# A nanobody on ribosomal protein bL21: a study in side-chain choice

The target is the large ribosomal subunit protein bL21 from *Deinococcus geothermalis*, possibly a single domain of it. The binder is a nanobody of 118 residues.

Target sequence: MFAIIQSGGKQYRVQEGDVVRVETLKGEAGDKLELKPILVGGNDTLLGDEAARFTVNAEIVEHGLGKKIYIRKYKSGIQYRRRNGHRQPYTAIRITSIA

Starting binder sequence: EVQLVESGGGLVQPGGSLRLSCAASDYKISPFITGWYRQAPGKGREFVAAILSDGMTVYADSVKGRFTISRDNSKNTVYLQMNSLRAEDTAVYYCAAFVFTPDYKSYWGQGTQVTVSS

Modelled complex:
Amino acid sequence: MFAIIQSGGKQYRVQEGDVVRVETLKGEAGDKLELKPILVGGNDTLLGDEAARFTVNAEIVEHGLGKKIYIRKYKSGIQYRRRNGHRQPYTAIRITSIA
Amino acid sequence: EVQLVESGGGLVQPGGSLRLSCAASDYKISPFITGWYRQAPGKGREFVAAILSDGMTVYADSVKGRFTISRDNSKNTVYLQMNSLRAEDTAVYYCAAFVFTPDYKSYWGQGTQVTVSS
């Protein structure tokens, strides 16, 4: 059984036991979350309000910073592009159940 | 407001192919999931395939390897390519779109008949 959840405007395919890095969430490590799936897959696949009857239970594992990336900046009339290092903040969650 | 129009159904022999189309009439609302369901006479509605806004696809086990869902963003159209059709695929095929809103709105087409018969 798997689910697709939406968090922070992004979609994630998850199964019980997965650790997934999502857009930052409020809370501390150990805090429990209930997430509403947009799709639940298995022997049958459920969408919409049928999927919404399920709950994806998760637990916050950590907050952290991802891999360093370069952010492009452009300004009208400027010939040089500034390169800034940036690490995308994330919250890692463990999927504890889908039910 | 949003209307989904299915087309491409018909009568086909076992082993044949059909391509279904689902065109959206209201391009101001962008669904995050578009999918296909089917309903055979006297049976419940069954999931077939879906495509998510990021291009991820999901298939029912009964159609994996035979059906392919795809999307043409320039035409606001989702396709279901059905190959190696079997008598058990006979059903009315419905297109559905699921829009992320506070009320979790869903939209359904009128259905198109697919009949697989020798």

Residues are numbered sequentially along each chain, not by an antibody scheme. The site considered here lies mostly on the target's strands. F2, I4, I38, L39 and L47 offer a greasy surface, with T45 beside them. Q6, K10, Q11, Y12 and R13 bring polar or charged groups, G48 sits in a loop, and D49 begins a helical stretch. Every structure and every verdict on binding below is computed; nothing has been measured.

Each variant changes the best design so far, called the reference. The starting binder is the first reference, and its modelled pose is too uncertain to assign contacts.

## 1. F to R at position 98

The F to R variant at position 98, in the binder's CDR3, is set against the reference, and its predicted binding is found to be inferior. The reference stays as it is. The change replaces an uncharged aromatic ring with a long, positively charged chain. Neither version has a trustworthy modelled pose, so contacts cannot explain the result. The loss of a greasy side chain may matter, but that is only an inference.

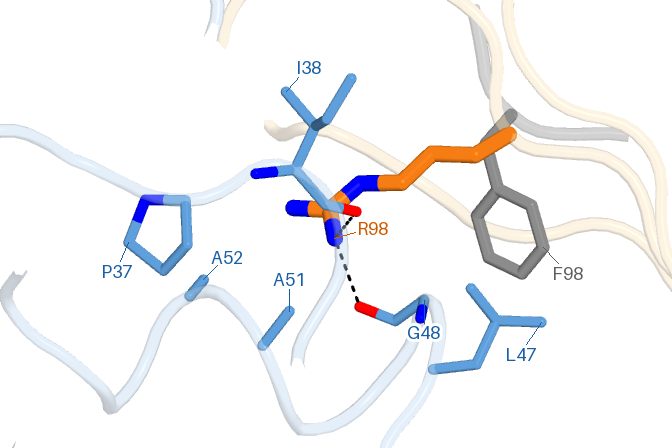
Position 98 with F (gray) changed to R (orange), near target residues I38, L47 and G48 (blue). Here and below, any dashes link polar atoms that lie close in one sampled model; a bond that most other predictions lack is treated as absent in the text.

## 2. F to W at position 32

When you put W in place of F at position 32, in CDR1, predicted affinity for the target holds. The reference is kept. W is larger than F, but both are aromatic and mostly greasy, which may be why so little changes. With no reliable pose on either side, the contacts of this residue remain unknown.

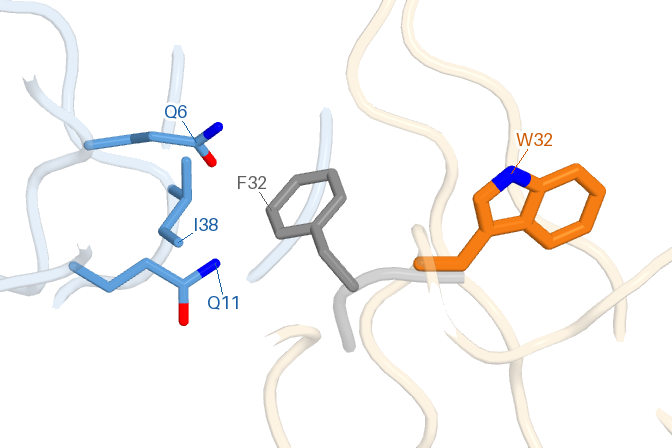
The F to W change at position 32, with target residues Q6, Q11 and I38.

## 3. A to S at position 50

In terms of predicted binding, A to S at position 50 is a step backward from the reference, which therefore stands. The residue belongs to CDR2. The change is small in size but adds a polar hydroxyl to a side chain that had none. That polarity may be unwelcome here, though the uncertain poses cannot show whether the residue lies near the target.

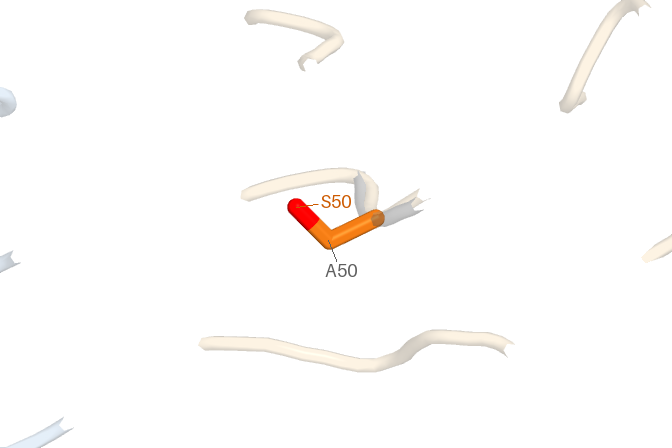
The A to S change at position 50, with the old binder laid onto the new pose and no target residue close enough to be drawn.

## 4. Y to H at position 104

The Y to H variant at position 104, in CDR3, is set against the reference, and its predicted binding is found to be indistinguishable. The change is not carried forward. H is smaller than Y, but it too has an aromatic ring and can form hydrogen bonds, a likeness that may account for the even result. No dependable contacts are available for either residue.

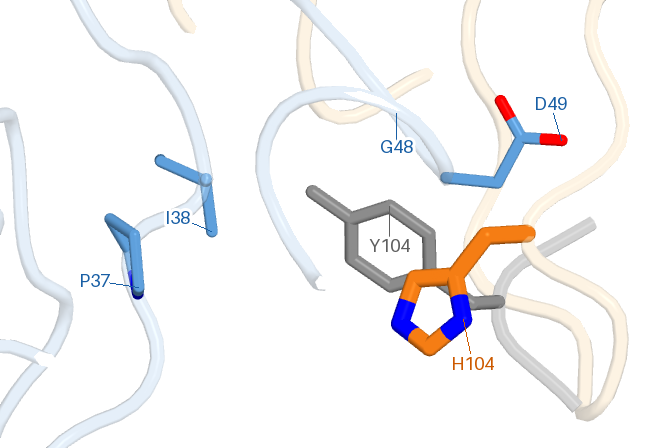
The Y to H change at position 104, with target residues I38, G48 and D49.

## 5. F to L at position 32 and F to Y at position 98

When you put L at position 32 in CDR1 and Y at position 98 in CDR3, both in place of F, predicted affinity falls. The reference remains. The first change gives up an aromatic ring, while the second keeps the ring and adds a hydroxyl. The two are made together, so neither can be blamed separately, and the modelled poses are too uncertain to help.

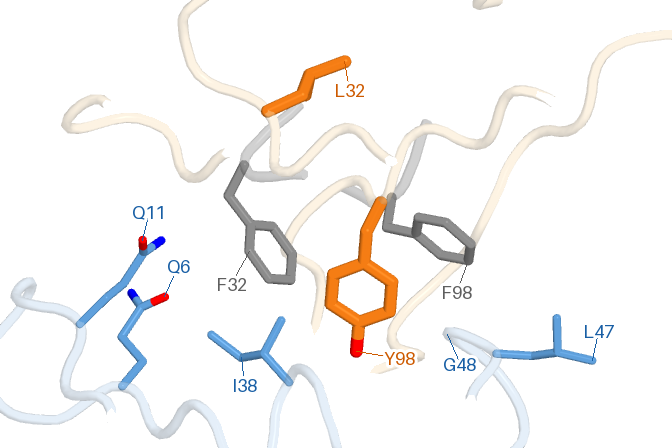
The F to L change at position 32 and the F to Y change at position 98, with target residues Q6, Q11, I38, L47 and G48.

## 6. V to I at position 58

In terms of predicted binding, V to I at position 58 is neither a gain nor a loss relative to the reference, which is retained. This CDR2 change adds a little bulk while keeping a branched, greasy side chain. So conservative an exchange could plausibly pass unnoticed, but no confident contacts exist to test the idea.

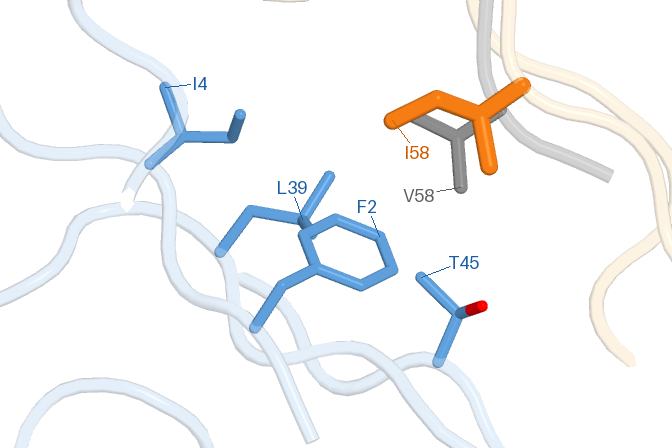
The V to I change at position 58, with target residues F2, I4, L39 and T45.

## 7. F to D at position 32 and I to L at position 33

The variant with F to D at position 32 and I to L at position 33, neighbors in CDR1, is set against the reference, and its predicted binding is found to be far superior. It becomes the new reference.

The earlier design offers no reliable contacts, but this one does. The binder's D32 lies against the target's Q6, and its backbone hydrogen-bonds to Q11. L33 rests on L47. An acidic residue beside polar glutamines and a greasy one against leucine make a sensible match, although the pair cannot be credited residue by residue.

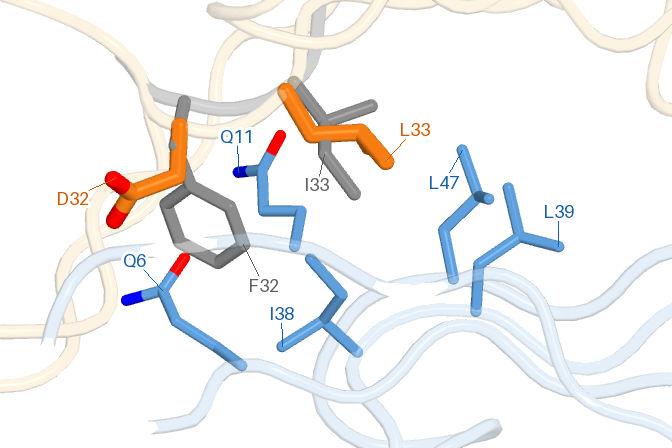
The F to D change at position 32 and the I to L change at position 33, with target residues Q6, Q11, I38, L39 and L47.

## 8. L to W at position 52 and S to K at position 53

When you put W at position 52 and K at position 53, both in CDR2, predicted affinity for the target falls steeply. The reference is unchanged.

In that reference, L52 packs against the target's I4 and Q11, while S53 hydrogen-bonds to Q11. The variant has no dependable pose in which to find these contacts. Both new side chains are much larger, and crowding is a possible cause; the result does not say which matters more.

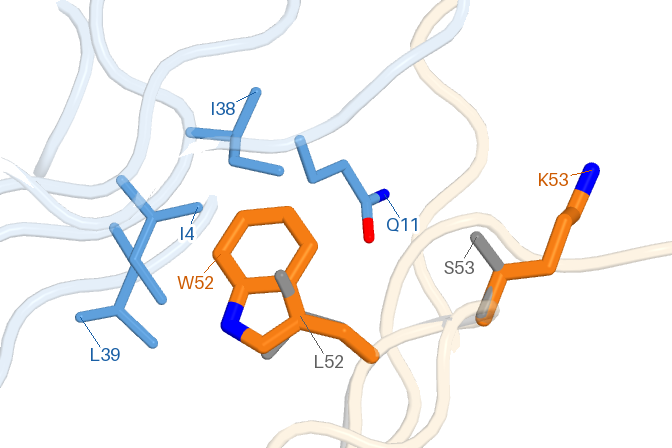
The L to W change at position 52 and the S to K change at position 53, with the variant laid onto the earlier design's pose near target residues I4, Q11, I38 and L39.

## 9. F to S at positions 98 and 100

In terms of predicted binding, F to S at both position 98 and position 100 is a step backward from the reference, which stays in place.

Before the change, these CDR3 rings cover greasy ground: F98 meets the target's L47 and G48, and F100 meets I38 and G48. Afterward, S98 hydrogen-bonds to the backbone of G48, while S100 has no lasting contact. Y104 gains packing on I38 and A52, and D54 on Q11, but D32 loses its backbone bond to Q11 and M56 its contact with R13. The likely cost is lost greasy surface, shared between two changes that are not tested apart.

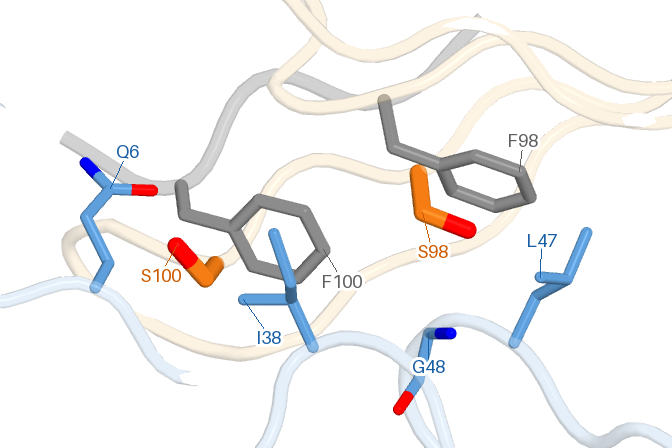
The F to S changes at positions 98 and 100, with target residues Q6, I38, L47 and G48.

## 10. L to F at position 33

The L to F variant at position 33 is set against the reference, and its predicted binding is found to be far inferior. L33 is kept.

This CDR1 leucine packs against the target's L47. F is also greasy, yet the variant has no confident pose. Since greasiness is preserved, the bulk or shape of the ring is the likelier problem.

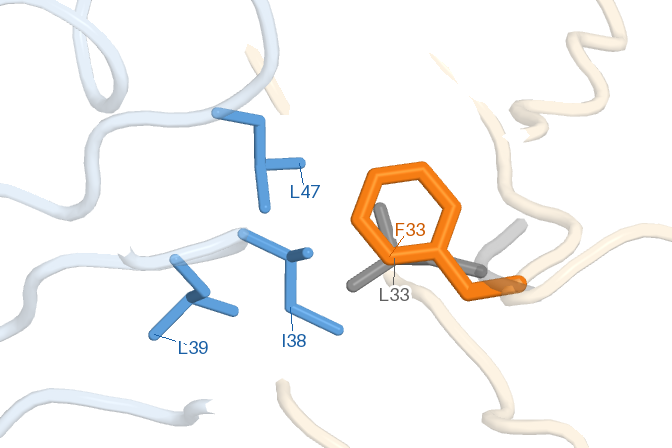
The L to F change at position 33, with target residues I38, L39 and L47.

## 11. A to I at position 50 and S to Q at position 53

When you put I at position 50 and Q at position 53, predicted affinity for the target falls sharply. The reference holds its place.

Of these two CDR2 residues, A50 only grazes the target's L39 and L47, whereas S53 hydrogen-bonds to Q11. Neither contact can be traced in the variant, whose pose is uncertain. Both replacements are larger, so lack of room is a reasonable suspicion, but the two effects cannot be separated.

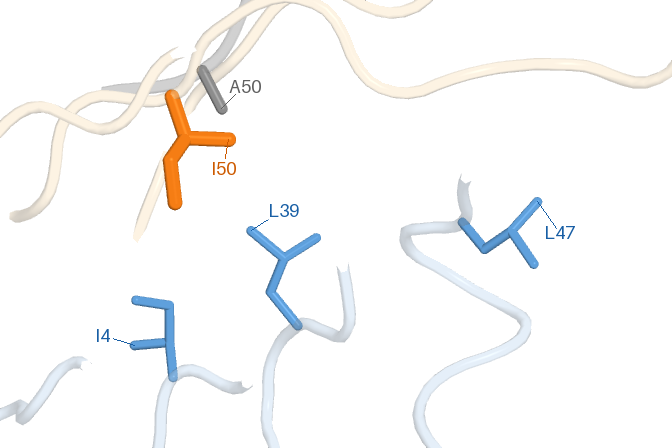
The A to I change at position 50, with target residues I4, L39 and L47.

## 12. S to E at position 106

In terms of predicted binding, S to E at position 106 is an improvement over the reference, and the variant takes its place.

S106, in CDR3, has no lasting contact with the target. E106 comes close to the target's D49, which carries the same negative charge and should, if anything, repel it. Elsewhere, L33 gains packing on I38. The contacts at position 106 do not explain the gain, so its cause stays open.

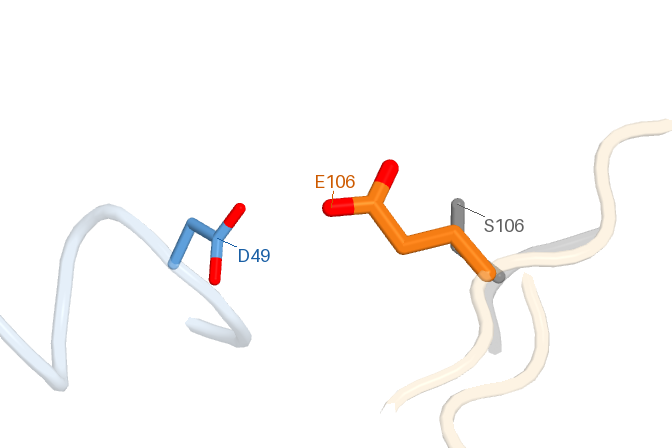
The S to E change at position 106, with target residue D49.

## 13. G to P at position 35 and Y to N at position 104

The variant with G to P at position 35 in CDR1 and Y to N at position 104 in CDR3 is set against the reference, and its predicted binding is found to be inferior. Neither change is adopted.

G35 merely grazes the target's L47, and P35 packs on it more fully. Y104 gives up more: it had packed on G48 and D49 and hydrogen-bonded through its side chain to the backbone of D49, while N104 keeps no lasting contact. L33 also loses I38, and F100 loses G48. The missing tyrosine contacts are a plausible cause, though the proline may contribute.

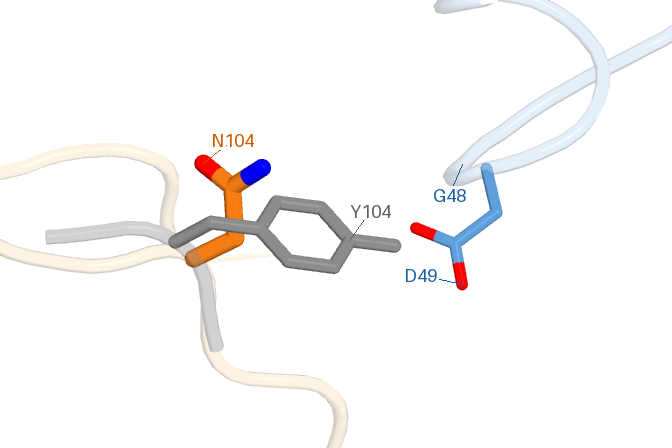
The Y to N change at position 104, with target residues G48 and D49.

## 14. S to L at position 53 and V to L at position 58

When you put L at both position 53 and position 58 in CDR2, predicted affinity for the target falls by a wide margin. The reference is not replaced.

S53 had bonded to Q11 through both its backbone and its side chain; L53 keeps only the backbone bond. At position 58, L packs on F2 and L39 just as V did. Other losses include L33 on I38, the backbone bond from D54 to Q11, and M56 on I4. Leucine cannot replace serine's side-chain hydrogen bond, which may be part of the cost, but the changes come as a pair.

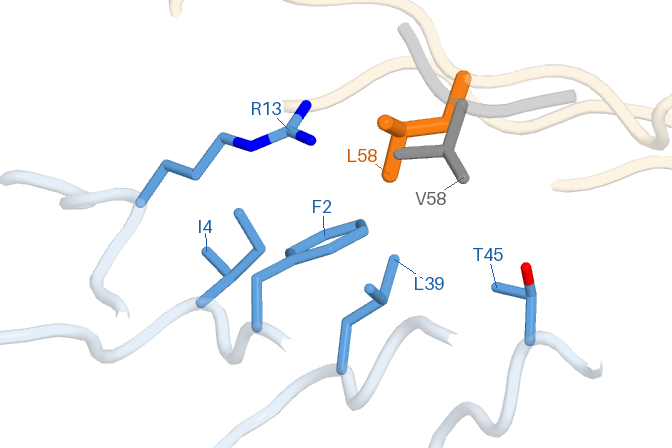
The V to L change at position 58, with target residues F2, I4, R13, L39 and T45.

## 15. L to T at position 52

In terms of predicted binding, L to T at position 52 is an improvement over the reference, and it is carried forward.

L52, in CDR2, packs on the target's I4 and Q11. T52 keeps both contacts and adds a hydrogen bond to Q11. Nearby, the side chain of D54 now bonds to the backbone of Q11 and packs on that residue, and L33 reaches L39. Threonine has both a methyl and a hydroxyl group, which probably suits a spot between a greasy residue and a polar one.

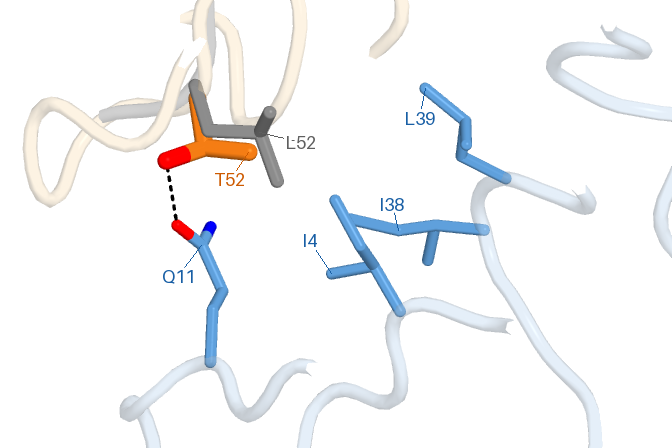
The L to T change at position 52, with target residues I4, Q11, I38 and L39.

## 16. L to V at position 33 and F to L at position 100

The variant with L to V at position 33 and F to L at position 100 is set against the reference, and its predicted binding is found to be inferior. The reference stands.

L33 packs on I38, L39 and L47, but V33 only grazes I38 and L47. In CDR3, L100 keeps the contact with I38 and loses the one with G48. D32 no longer packs on Q6, nor T52 on Q11. Both new side chains are smaller, so thinner greasy packing is a likely reason, with the share of each unknown.

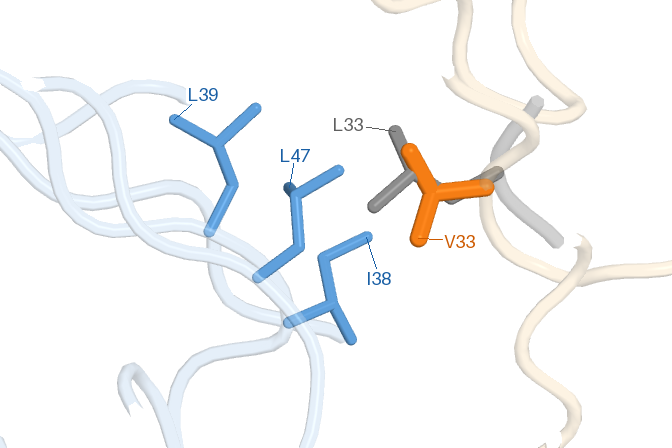
The L to V change at position 33, with target residues I38, L39 and L47.

## The final design

The best design overall is the one reached at position 52. It differs from the start by D32, L33, T52 and E106, and is predicted to bind far better.

Final binder sequence: EVQLVESGGGLVQPGGSLRLSCAASDYKISPDLTGWYRQAPGKGREFVAAITSDGMTVYADSVKGRFTISRDNSKNTVYLQMNSLRAEDTAVYYCAAFVFTPDYKEYWGQGTQVTVSS

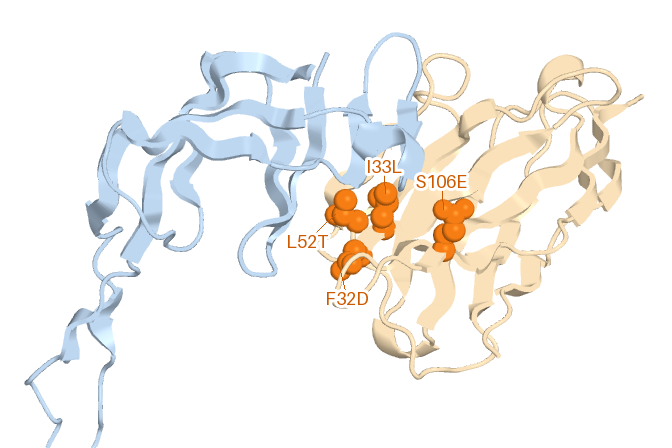
The whole final complex, with the target in pale blue, the binder in pale orange and the side chains that differ from the start as orange spheres.

## What this target wants from a binder

The predictions favor a greasy center with a polar edge. At the center, position 33 wants leucine, which meets I38, L39 and L47. Phenylalanine fares far worse there, and valine is worse in a paired test. Positions 98 and 100 favor phenylalanine against L47, G48 and I38. Arginine at 98 is unfavorable by itself; the other replacements at these two positions lose only in pairs. V58 covers F2 and L39, and isoleucine did equally well there in the starting design.

At the edge, Q11 is the anchor. T52, S53 and D54 all hydrogen-bond to it, and D32 bonds to both Q6 and Q11. Small polar side chains suit positions 52 and 53; every larger replacement at 53 accompanies a steep predicted loss, always alongside another change. Position 50 favors small, nonpolar alanine. Y104 serves G48 and D49, though histidine matched it in the starting design, before contacts could be assigned.

The predictions advise against bulk at positions 50 and 53, an aromatic ring at 33, and trading away the CDR3 phenylalanines. E106 is worth keeping, but as an unexplained gain beside D49, not as a rule about charge.